A lone tryptophan gives this binding site its character: beside a tyrosine on a strand, it offers a broad aromatic surface amid many charged and polar neighbors. The target is 4-hydroxy-3-methylbut-2-enyl diphosphate reductase from Bacteroidales, perhaps only one domain of it.

Target sequence: MIKRSYIYLSFIILSLLTGCVEKSGYYDDGQQEIIDNLTKNKGWERSYHMTSYDGRECDVYELWVFKSDATGSRKYVWNYDDGEVSENMGYFRWSFTIPNFKIIYMDSGLYWEIKQLTTDKLHIYETYDDPITVPGKDYREYREYKSLPLSTK

The binder is a small protein that lays two helices, helix 1 and helix 2, against that surface.

Starting binder sequence: SDEEELRFLQDKLRRLEARLAELESQLAAAAGSSSERRRALRQAIADLTIYIDQVVDRIRKAEARIAQ

Backbone model:
């Protein structure tokens, strides 16, 4: 029963659902809480260590910013063990794909399925396949982001 | 198992590389498209390349565990 038309239909349905959920500025309390937690901070950061494709060891820093106007940015910083520092800045538009606001779509083709979102934590499964039409979780990367702390000093 | 994880990651890498090739083809075909569409495609390619690099790191680590 699974057909290519089902995949295309899901893209169309997701676009329509996003539009349908935007009802003249009304969000329920759960939707509003998700929007506020996602967008009302200085950003979401994650750090880790890896071996780059060219064989050098590096520490990686990610900063993701979501704005309430449906725009966003993300920055990667690689600090290589030879002292080189590299950066890549990117910009995107984002939307929720379903009415419970559990799946973020970014116009780079990236999906974040929200596992947990509080004022301090954003835990997600990252994938390039729409979680609704490709329900297996085998190709998803679990990631934990923390809110960029605010200093009061 | 480590061998099962390695096979899963290798399959994942193959799918991601196919998607990267598709995006590169779309960019090459987009010469007459708006600058916004070309910028979005270049951003998608950059993001996917970064993601692939992370998967390759996981593959290397799984291979190292198997070699022990």
């Amino acid at each position: 029963m699974i057909k290519r038309s089902y995949i295309y239909l899901s893209f169309i349905i997701l676009s329509l659902l996003t539009g349908c959920v935007e009802k003249s500025g009304y969000y329920d309390d759960g939707q509003q809480e998700i929007i506020d937690n996602l967008t009302k901070n200085k950003g979401w950061e994650r750090s880790y260590h890896m071996t780059s494709y060219d064989g050098r060891e590096c520490d990686v820093y990610e900063l993701w910013v979501f704005k309430s106007d449906a725009t966003g940015s993300r920055k990667y910083v690689w600090n290589y063990d030879d002292g080189e520092v590299s950066e890549n800045m990117g910009y995107f538009r984002w939307s929720f794909t379903i009415p419970n606001f559990k799946i973020i779509y970014m116009d780079s083709g990236l999906y974040w399925e929200i596992k947990q979102l509080t004022t301090d934590k954003l835990h997600i499964y990252e994938t390039y396949d729409d979680p609704i039409t490709v329900p297996g979780k085998d190709y998803r990367e679990y990631r934990e982001y923390k809110s960029l702390p605010l200093s009061t000093k | 198992s480590d061998e099962e994880e390695l096979r899963f990651l290798q399959d994942k890498l193959r799918r991601l590389e196919a998607r990267l090739a598709e995006l590169e083809s779309q960019l090459a075909a987009a010469a007459g498209s708006s600058s916004e569409r070309r910028r979005a495609l270049r951003q998608a390619i950059a993001d996917l390349t970064i993601y692939i690099d992370q998967v390759v790191d996981r593959i290397r680590k799984a291979e190292a565990r198997i070699a022990q």

The tryptophan is the target's Trp78, and its neighbor is Tyr76. In the starting model, the binder's Ile50 rests on both. Around them, binder side chains reach Asp129, Glu141, Arg74 and Arg143 of the target. Every structure here is modelled, and every change in binding is a prediction, not a measurement. Each mutant is compared with the running best, which at first is the starting design.

Is the R15K mutant a stronger binder?

Prediction: No, it is expected to bind about as well, so the running best stays. Position 15 is on helix 1, where the binder's arginine forms a salt bridge with the target's Asp129. The lysine keeps the positive charge but holds no steady contact in the model. Elsewhere, the binder's Lys61 gains a hydrogen bond to the backbone of target His49, which may help offset the loss.

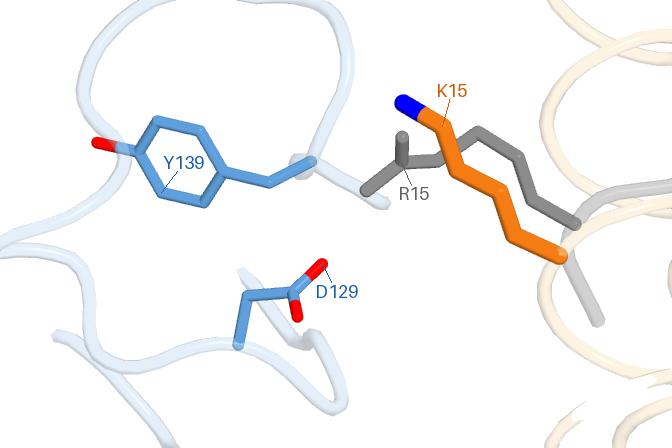
R15K in close-up, with the old side chain gray, the new one orange, and the target's Asp129 and Tyr139 blue. In every panel, a dashed line is a polar contact in that particular model; the discussion ignores those that don't recur across predictions.

I would be grateful to learn whether the D57E mutant is expected to keep, gain or lose binding to the target.

Prediction: Likely to keep it, with no change to the running best. Asp57, on helix 2, touches the target's Met50 and hydrogen-bonds to the backbone of Thr51. Glutamate does both as well. The likely reason is that it carries the same acidic group on a slightly longer chain.

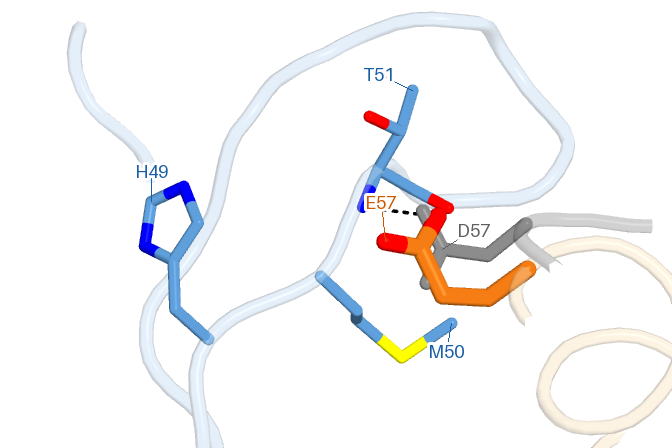
D57E in close-up, with the target's His49, Met50 and Thr51.

What is the expected binding outcome of L48E?

Prediction: Probably unchanged binding, and the running best stands. Leu48 of helix 2 lies against the target's Tyr128, and the glutamate loses that contact. Nearby binder residues rearrange: Lys12 now touches Tyr128, while Tyr51 gives up its contacts with Glu126 and Glu141 and meets Leu110 instead. These exchanges may roughly cancel, though the model doesn't prove it.

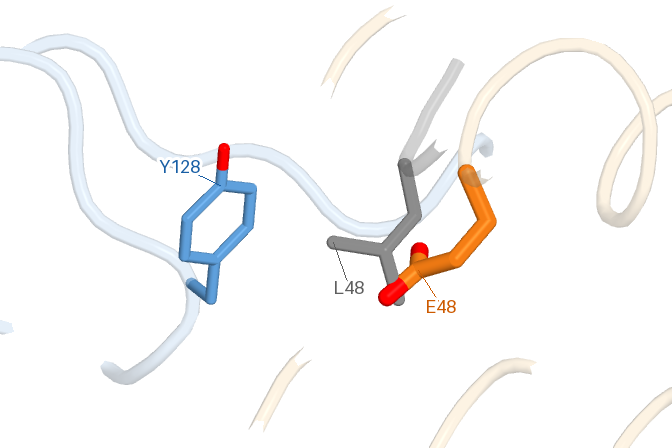
L48E in close-up, with the target's Tyr128.

Does R58K make this binder a better binder?

Prediction: Yes, it is expected to, and R58K becomes the running best. On helix 2, the binder's Arg58 packs against the target's Glu141 and forms a salt bridge with it. Lysine, also positively charged, keeps both contacts, so they don't explain the gain. Elsewhere, the binder's Gln43 picks up a hydrogen bond to the backbone of target Tyr91, while Tyr51 loses its packing on Glu126.

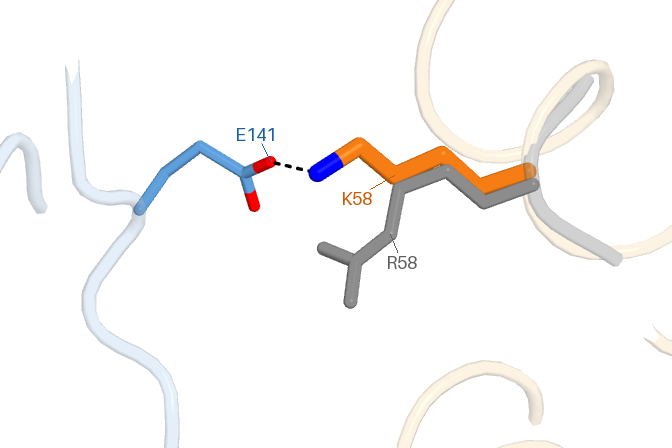
R58K in close-up, with the target's Glu141.

Is the F8M mutant a stronger binder?

Prediction: No, it should bind about as well, and R58K remains the running best. Phe8 sits on helix 1 and touches the target's Asp138 and Tyr139. Methionine keeps the contact with Asp138 but loses the one with Tyr139. That the prediction hardly moves suggests the aromatic ring adds little here.

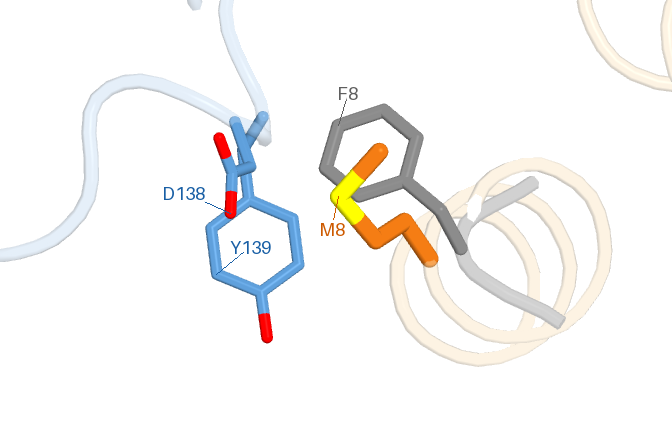
F8M in close-up, with the target's Asp138 and Tyr139.

I would be grateful to learn whether the I50Y mutant is expected to keep, gain or lose binding to the target.

Prediction: Likely to lose binding, so the mutation is not kept. Ile50, on helix 2, packs against the target's Tyr76 and Trp78. Tyrosine still covers both and adds packing and a hydrogen bond with Asn88. The extra contacts don't bring a predicted gain; perhaps the larger, more polar side chain is less well accommodated.

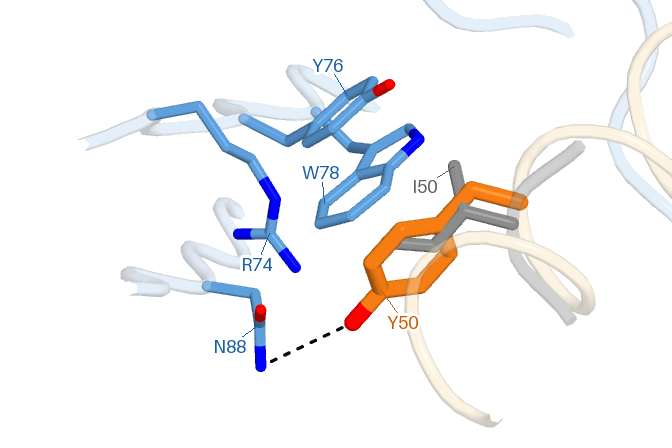
I50Y in close-up, with the target's Arg74, Tyr76, Trp78 and Asn88.

What is the expected binding outcome of I50L?

Prediction: Probably diminished binding, by a large margin, so the running best keeps its isoleucine. Leucine is as greasy as isoleucine and the same size, and it still packs on the target's Tyr76 and Trp78. Elsewhere, the binder's Asp47 trades a hydrogen bond with Ser108 for one with Tyr76, and Asp53 loses its bond to the backbone of target Tyr53. These shifts don't clearly account for so large a drop.

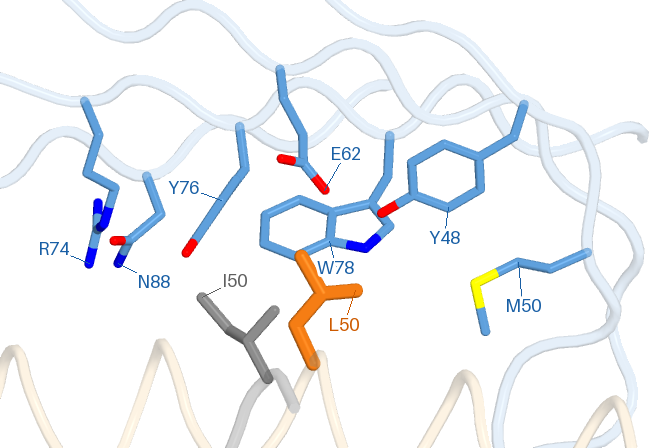
I50L in close-up, with the target's Tyr48, Met50, Glu62, Arg74, Tyr76, Trp78 and Asn88.

Does D11L make this binder a better binder?

Prediction: No, it is expected to be no different, and the running best is unchanged. Asp11, on helix 1, hydrogen-bonds to the target's Tyr139. Leucine has no polar group to do this and makes no steady contact of its own. The backbone of binder Asp47 gains a hydrogen bond to target Tyr128, so the bond at position 11 seems dispensable in this model.

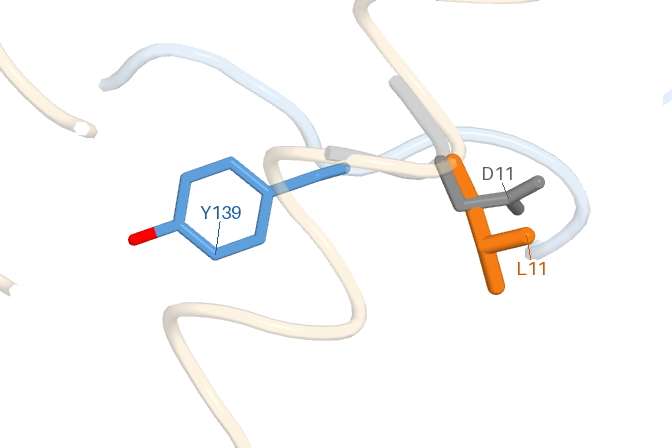
D11L in close-up, with the target's Tyr139.

Is the Q43Y mutant a stronger binder?

Prediction: No, it is expected to bind about as well, and the running best keeps Gln43. This helix 2 residue packs on the target's Gly90 and hydrogen-bonds to the backbone of Tyr91. Tyrosine gives up the hydrogen bond but packs on both residues. Added aromatic contact may be making up for the lost polar one.

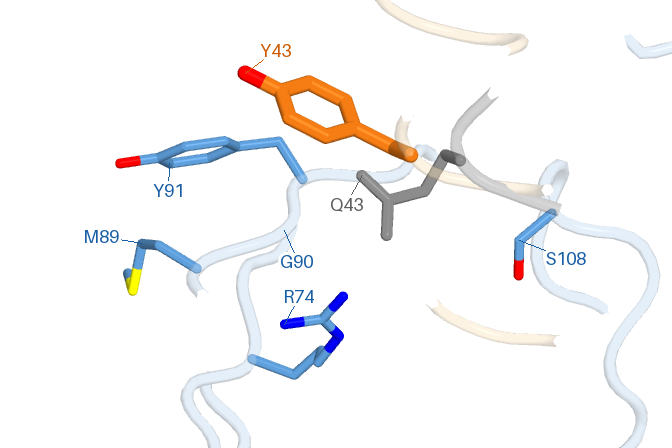
Q43Y in close-up, with the target's Arg74, Met89, Gly90, Tyr91 and Ser108.

I would be grateful to learn whether the K12M mutant is expected to keep, gain or lose binding to the target.

Prediction: Likely to lose binding, and the mutation is dropped. On helix 1, the binder's Lys12 forms a salt bridge with the target's Glu141, packs on Tyr139 and hydrogen-bonds to that residue's backbone. Methionine makes only slight contact with either. The probable cause is the loss of the positive charge, which an uncharged side chain cannot replace.

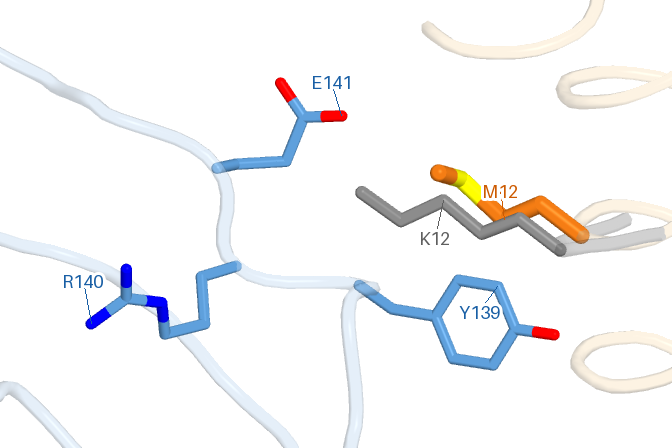
K12M in close-up, with the target's Tyr139, Arg140 and Glu141.

What is the expected binding outcome of Q43T?

Prediction: Probably improved binding, so the running best becomes R58K + Q43T. Threonine, shorter than glutamine, keeps the hydrogen bond to the backbone of target Tyr91 and exchanges packing on Gly90 for packing on Ser108. The binder's Tyr51 also gains a hydrogen bond to Glu141, while Asp47 loses one to Ser108. A compact side chain that remains polar may suit this spot.

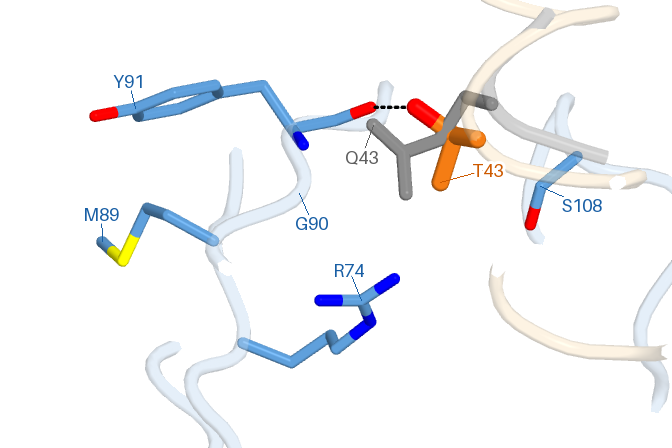
Q43T in close-up, with the target's Arg74, Met89, Gly90, Tyr91 and Ser108.

Does Q54H make this binder a better binder?

Prediction: No, it is expected to be a worse one, and the running best stays. Gln54, on helix 2, hydrogen-bonds to both Tyr48 and Arg143 of the target and packs on Met50. Histidine keeps the bond to Tyr48 and packs on it too, but loses Arg143. Away from the mutation, the binder's Tyr51 loses its hydrogen bond to Glu141. The missing polar link to Arg143 is a plausible cause.

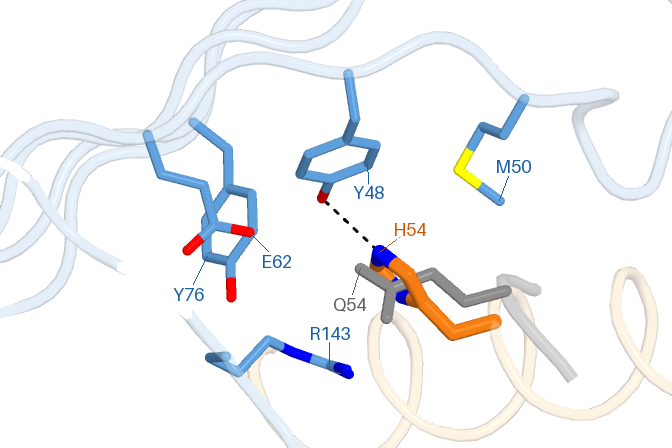
Q54H in close-up, with the target's Tyr48, Met50, Glu62, Tyr76 and Arg143.

Is the A44T mutant a stronger binder?

Prediction: No, it is expected to be a far weaker binder, and Ala44 is retained. This small helix 2 residue packs on the target's Ser108. Threonine keeps that packing and even adds a hydrogen bond to the backbone of Ser108. Since the listed contacts only improve, the harm may come from the added bulk in a tight space.

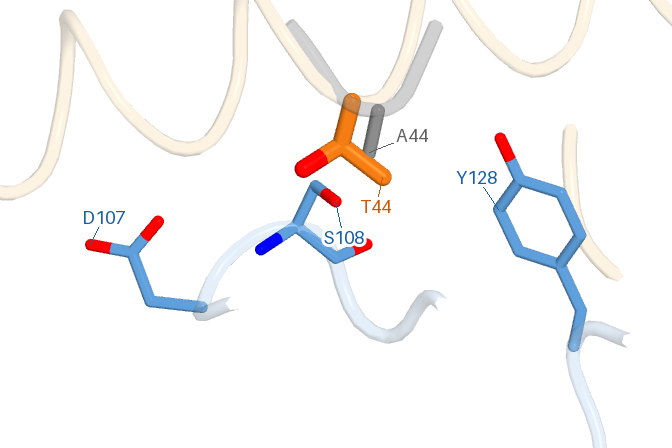
A44T in close-up, with the target's Asp107, Ser108 and Tyr128.

I would be grateful to learn whether the F8E mutant is expected to keep, gain or lose binding to the target.

Prediction: Likely to keep it, with the running best unchanged. In the running best, Phe8 of helix 1 touches only the target's Asp138. Glutamate makes no steady contact, and the binder's Asp11 also loses its hydrogen bond to Tyr139. With so little predicted effect, this edge of the interface appears to contribute weakly.

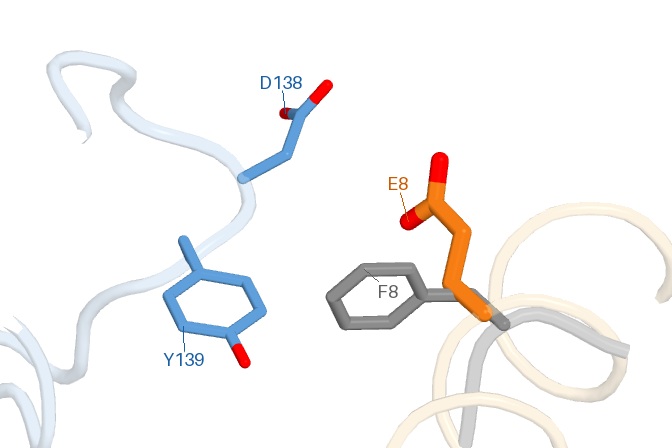
F8E in close-up, with the target's Asp138 and Tyr139.

What is the expected binding outcome of D57L?

Prediction: Probably diminished binding, so Asp57 stays. Leucine loses the hydrogen bond to the backbone of target Thr51 and leaves only faint contact with Thr51 and Met50. The whole binder also settles differently in the model, and its Arg19 loses the salt bridge with Asp129. Leucine's lack of a polar group is a likely part of the problem, though the shift makes the cause harder to isolate.

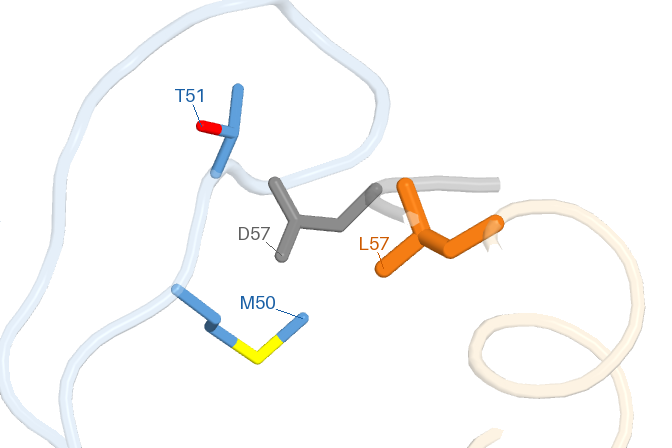
D57L in close-up, with the target's Met50 and Thr51.

Does A40T make this binder a better binder?

Prediction: No, it is expected to be a far worse one, and the running best keeps its alanine. Ala40, on helix 2, packs on the target's Asp107, and threonine does so too. The damage shows next door: the binder's Arg39 loses both its salt bridge with Asp107 and its hydrogen bond to the backbone of Tyr91. The larger side chain may be crowding this area.

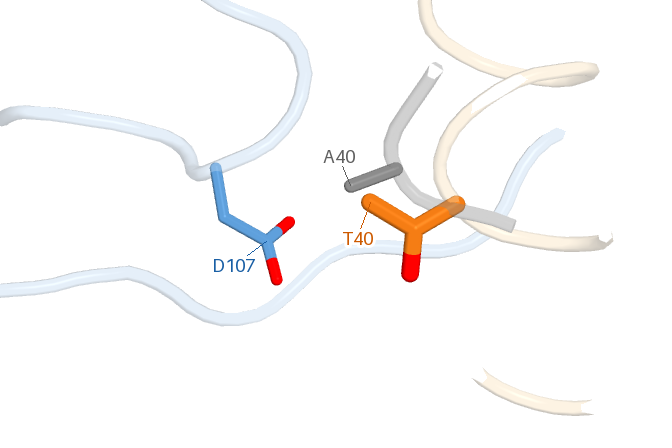
A40T in close-up, with the target's Asp107.

Is the Q54L mutant a stronger binder?

Prediction: No, it is expected to be a far weaker binder, so Gln54 remains. Leucine packs on the target's Tyr48 and Met50 but loses the hydrogen bonds to Tyr48 and Arg143. The binder's Arg39 also loses its contacts with Asp107 and the Tyr91 backbone. Leucine is nonpolar, so it cannot replace glutamine's hydrogen bonds, which probably explains part of the drop.

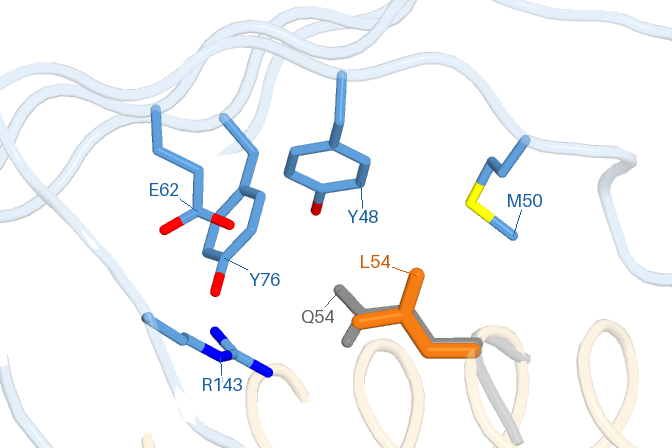
Q54L in close-up, with the target's Tyr48, Met50, Glu62, Tyr76 and Arg143.

The overall best is therefore R58K + Q43T, predicted to bind far better than the starting design. Each mutation brought a predicted gain when it was added.

Final binder sequence: SDEEELRFLQDKLRRLEARLAELESQLAAAAGSSSERRRALRTAIADLTIYIDQVVDKIRKAEARIAQ

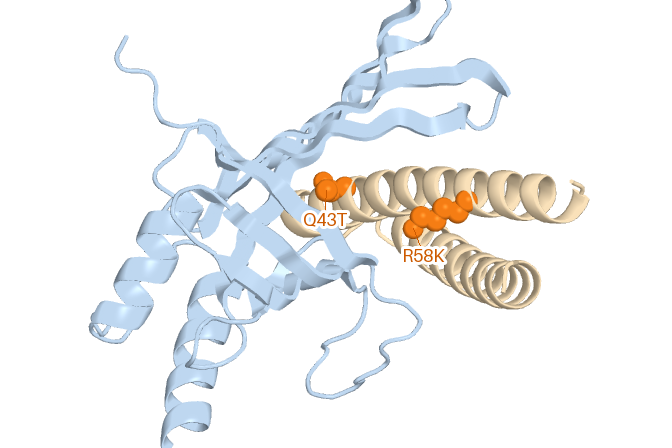
The whole final complex, with the target pale blue, the binder pale orange, and the side chains that differ from the start shown as orange spheres.

What does this target want from a binder? The predictions favor a second helix that carries most of the sensitive positions. Against Tyr76 and Trp78, position 50 does best with isoleucine; neither a larger aromatic nor even leucine serves as well, for reasons the contacts leave open. Position 54 favors glutamine, whose hydrogen bonds reach both Tyr48 and Arg143. Position 57 favors an acid, aspartate or glutamate, able to bond to the backbone of Thr51.

Near Asp107 and Ser108, positions 40 and 44 favor alanine, and threonine is best avoided at both. Position 43, close by, favors threonine over glutamine or tyrosine, so the same side chain can help at one position and hurt at its neighbor.

Glu141 calls for positive charge: lysine at position 12 rather than methionine, and lysine over arginine at position 58. Positions 8, 11, 15 and 48 look more forgiving, since the mutations tried there left predicted binding about level. Above all, a new contact is no guarantee of a gain: I50Y and A44T both add hydrogen bonds, yet both are predicted to bind less well.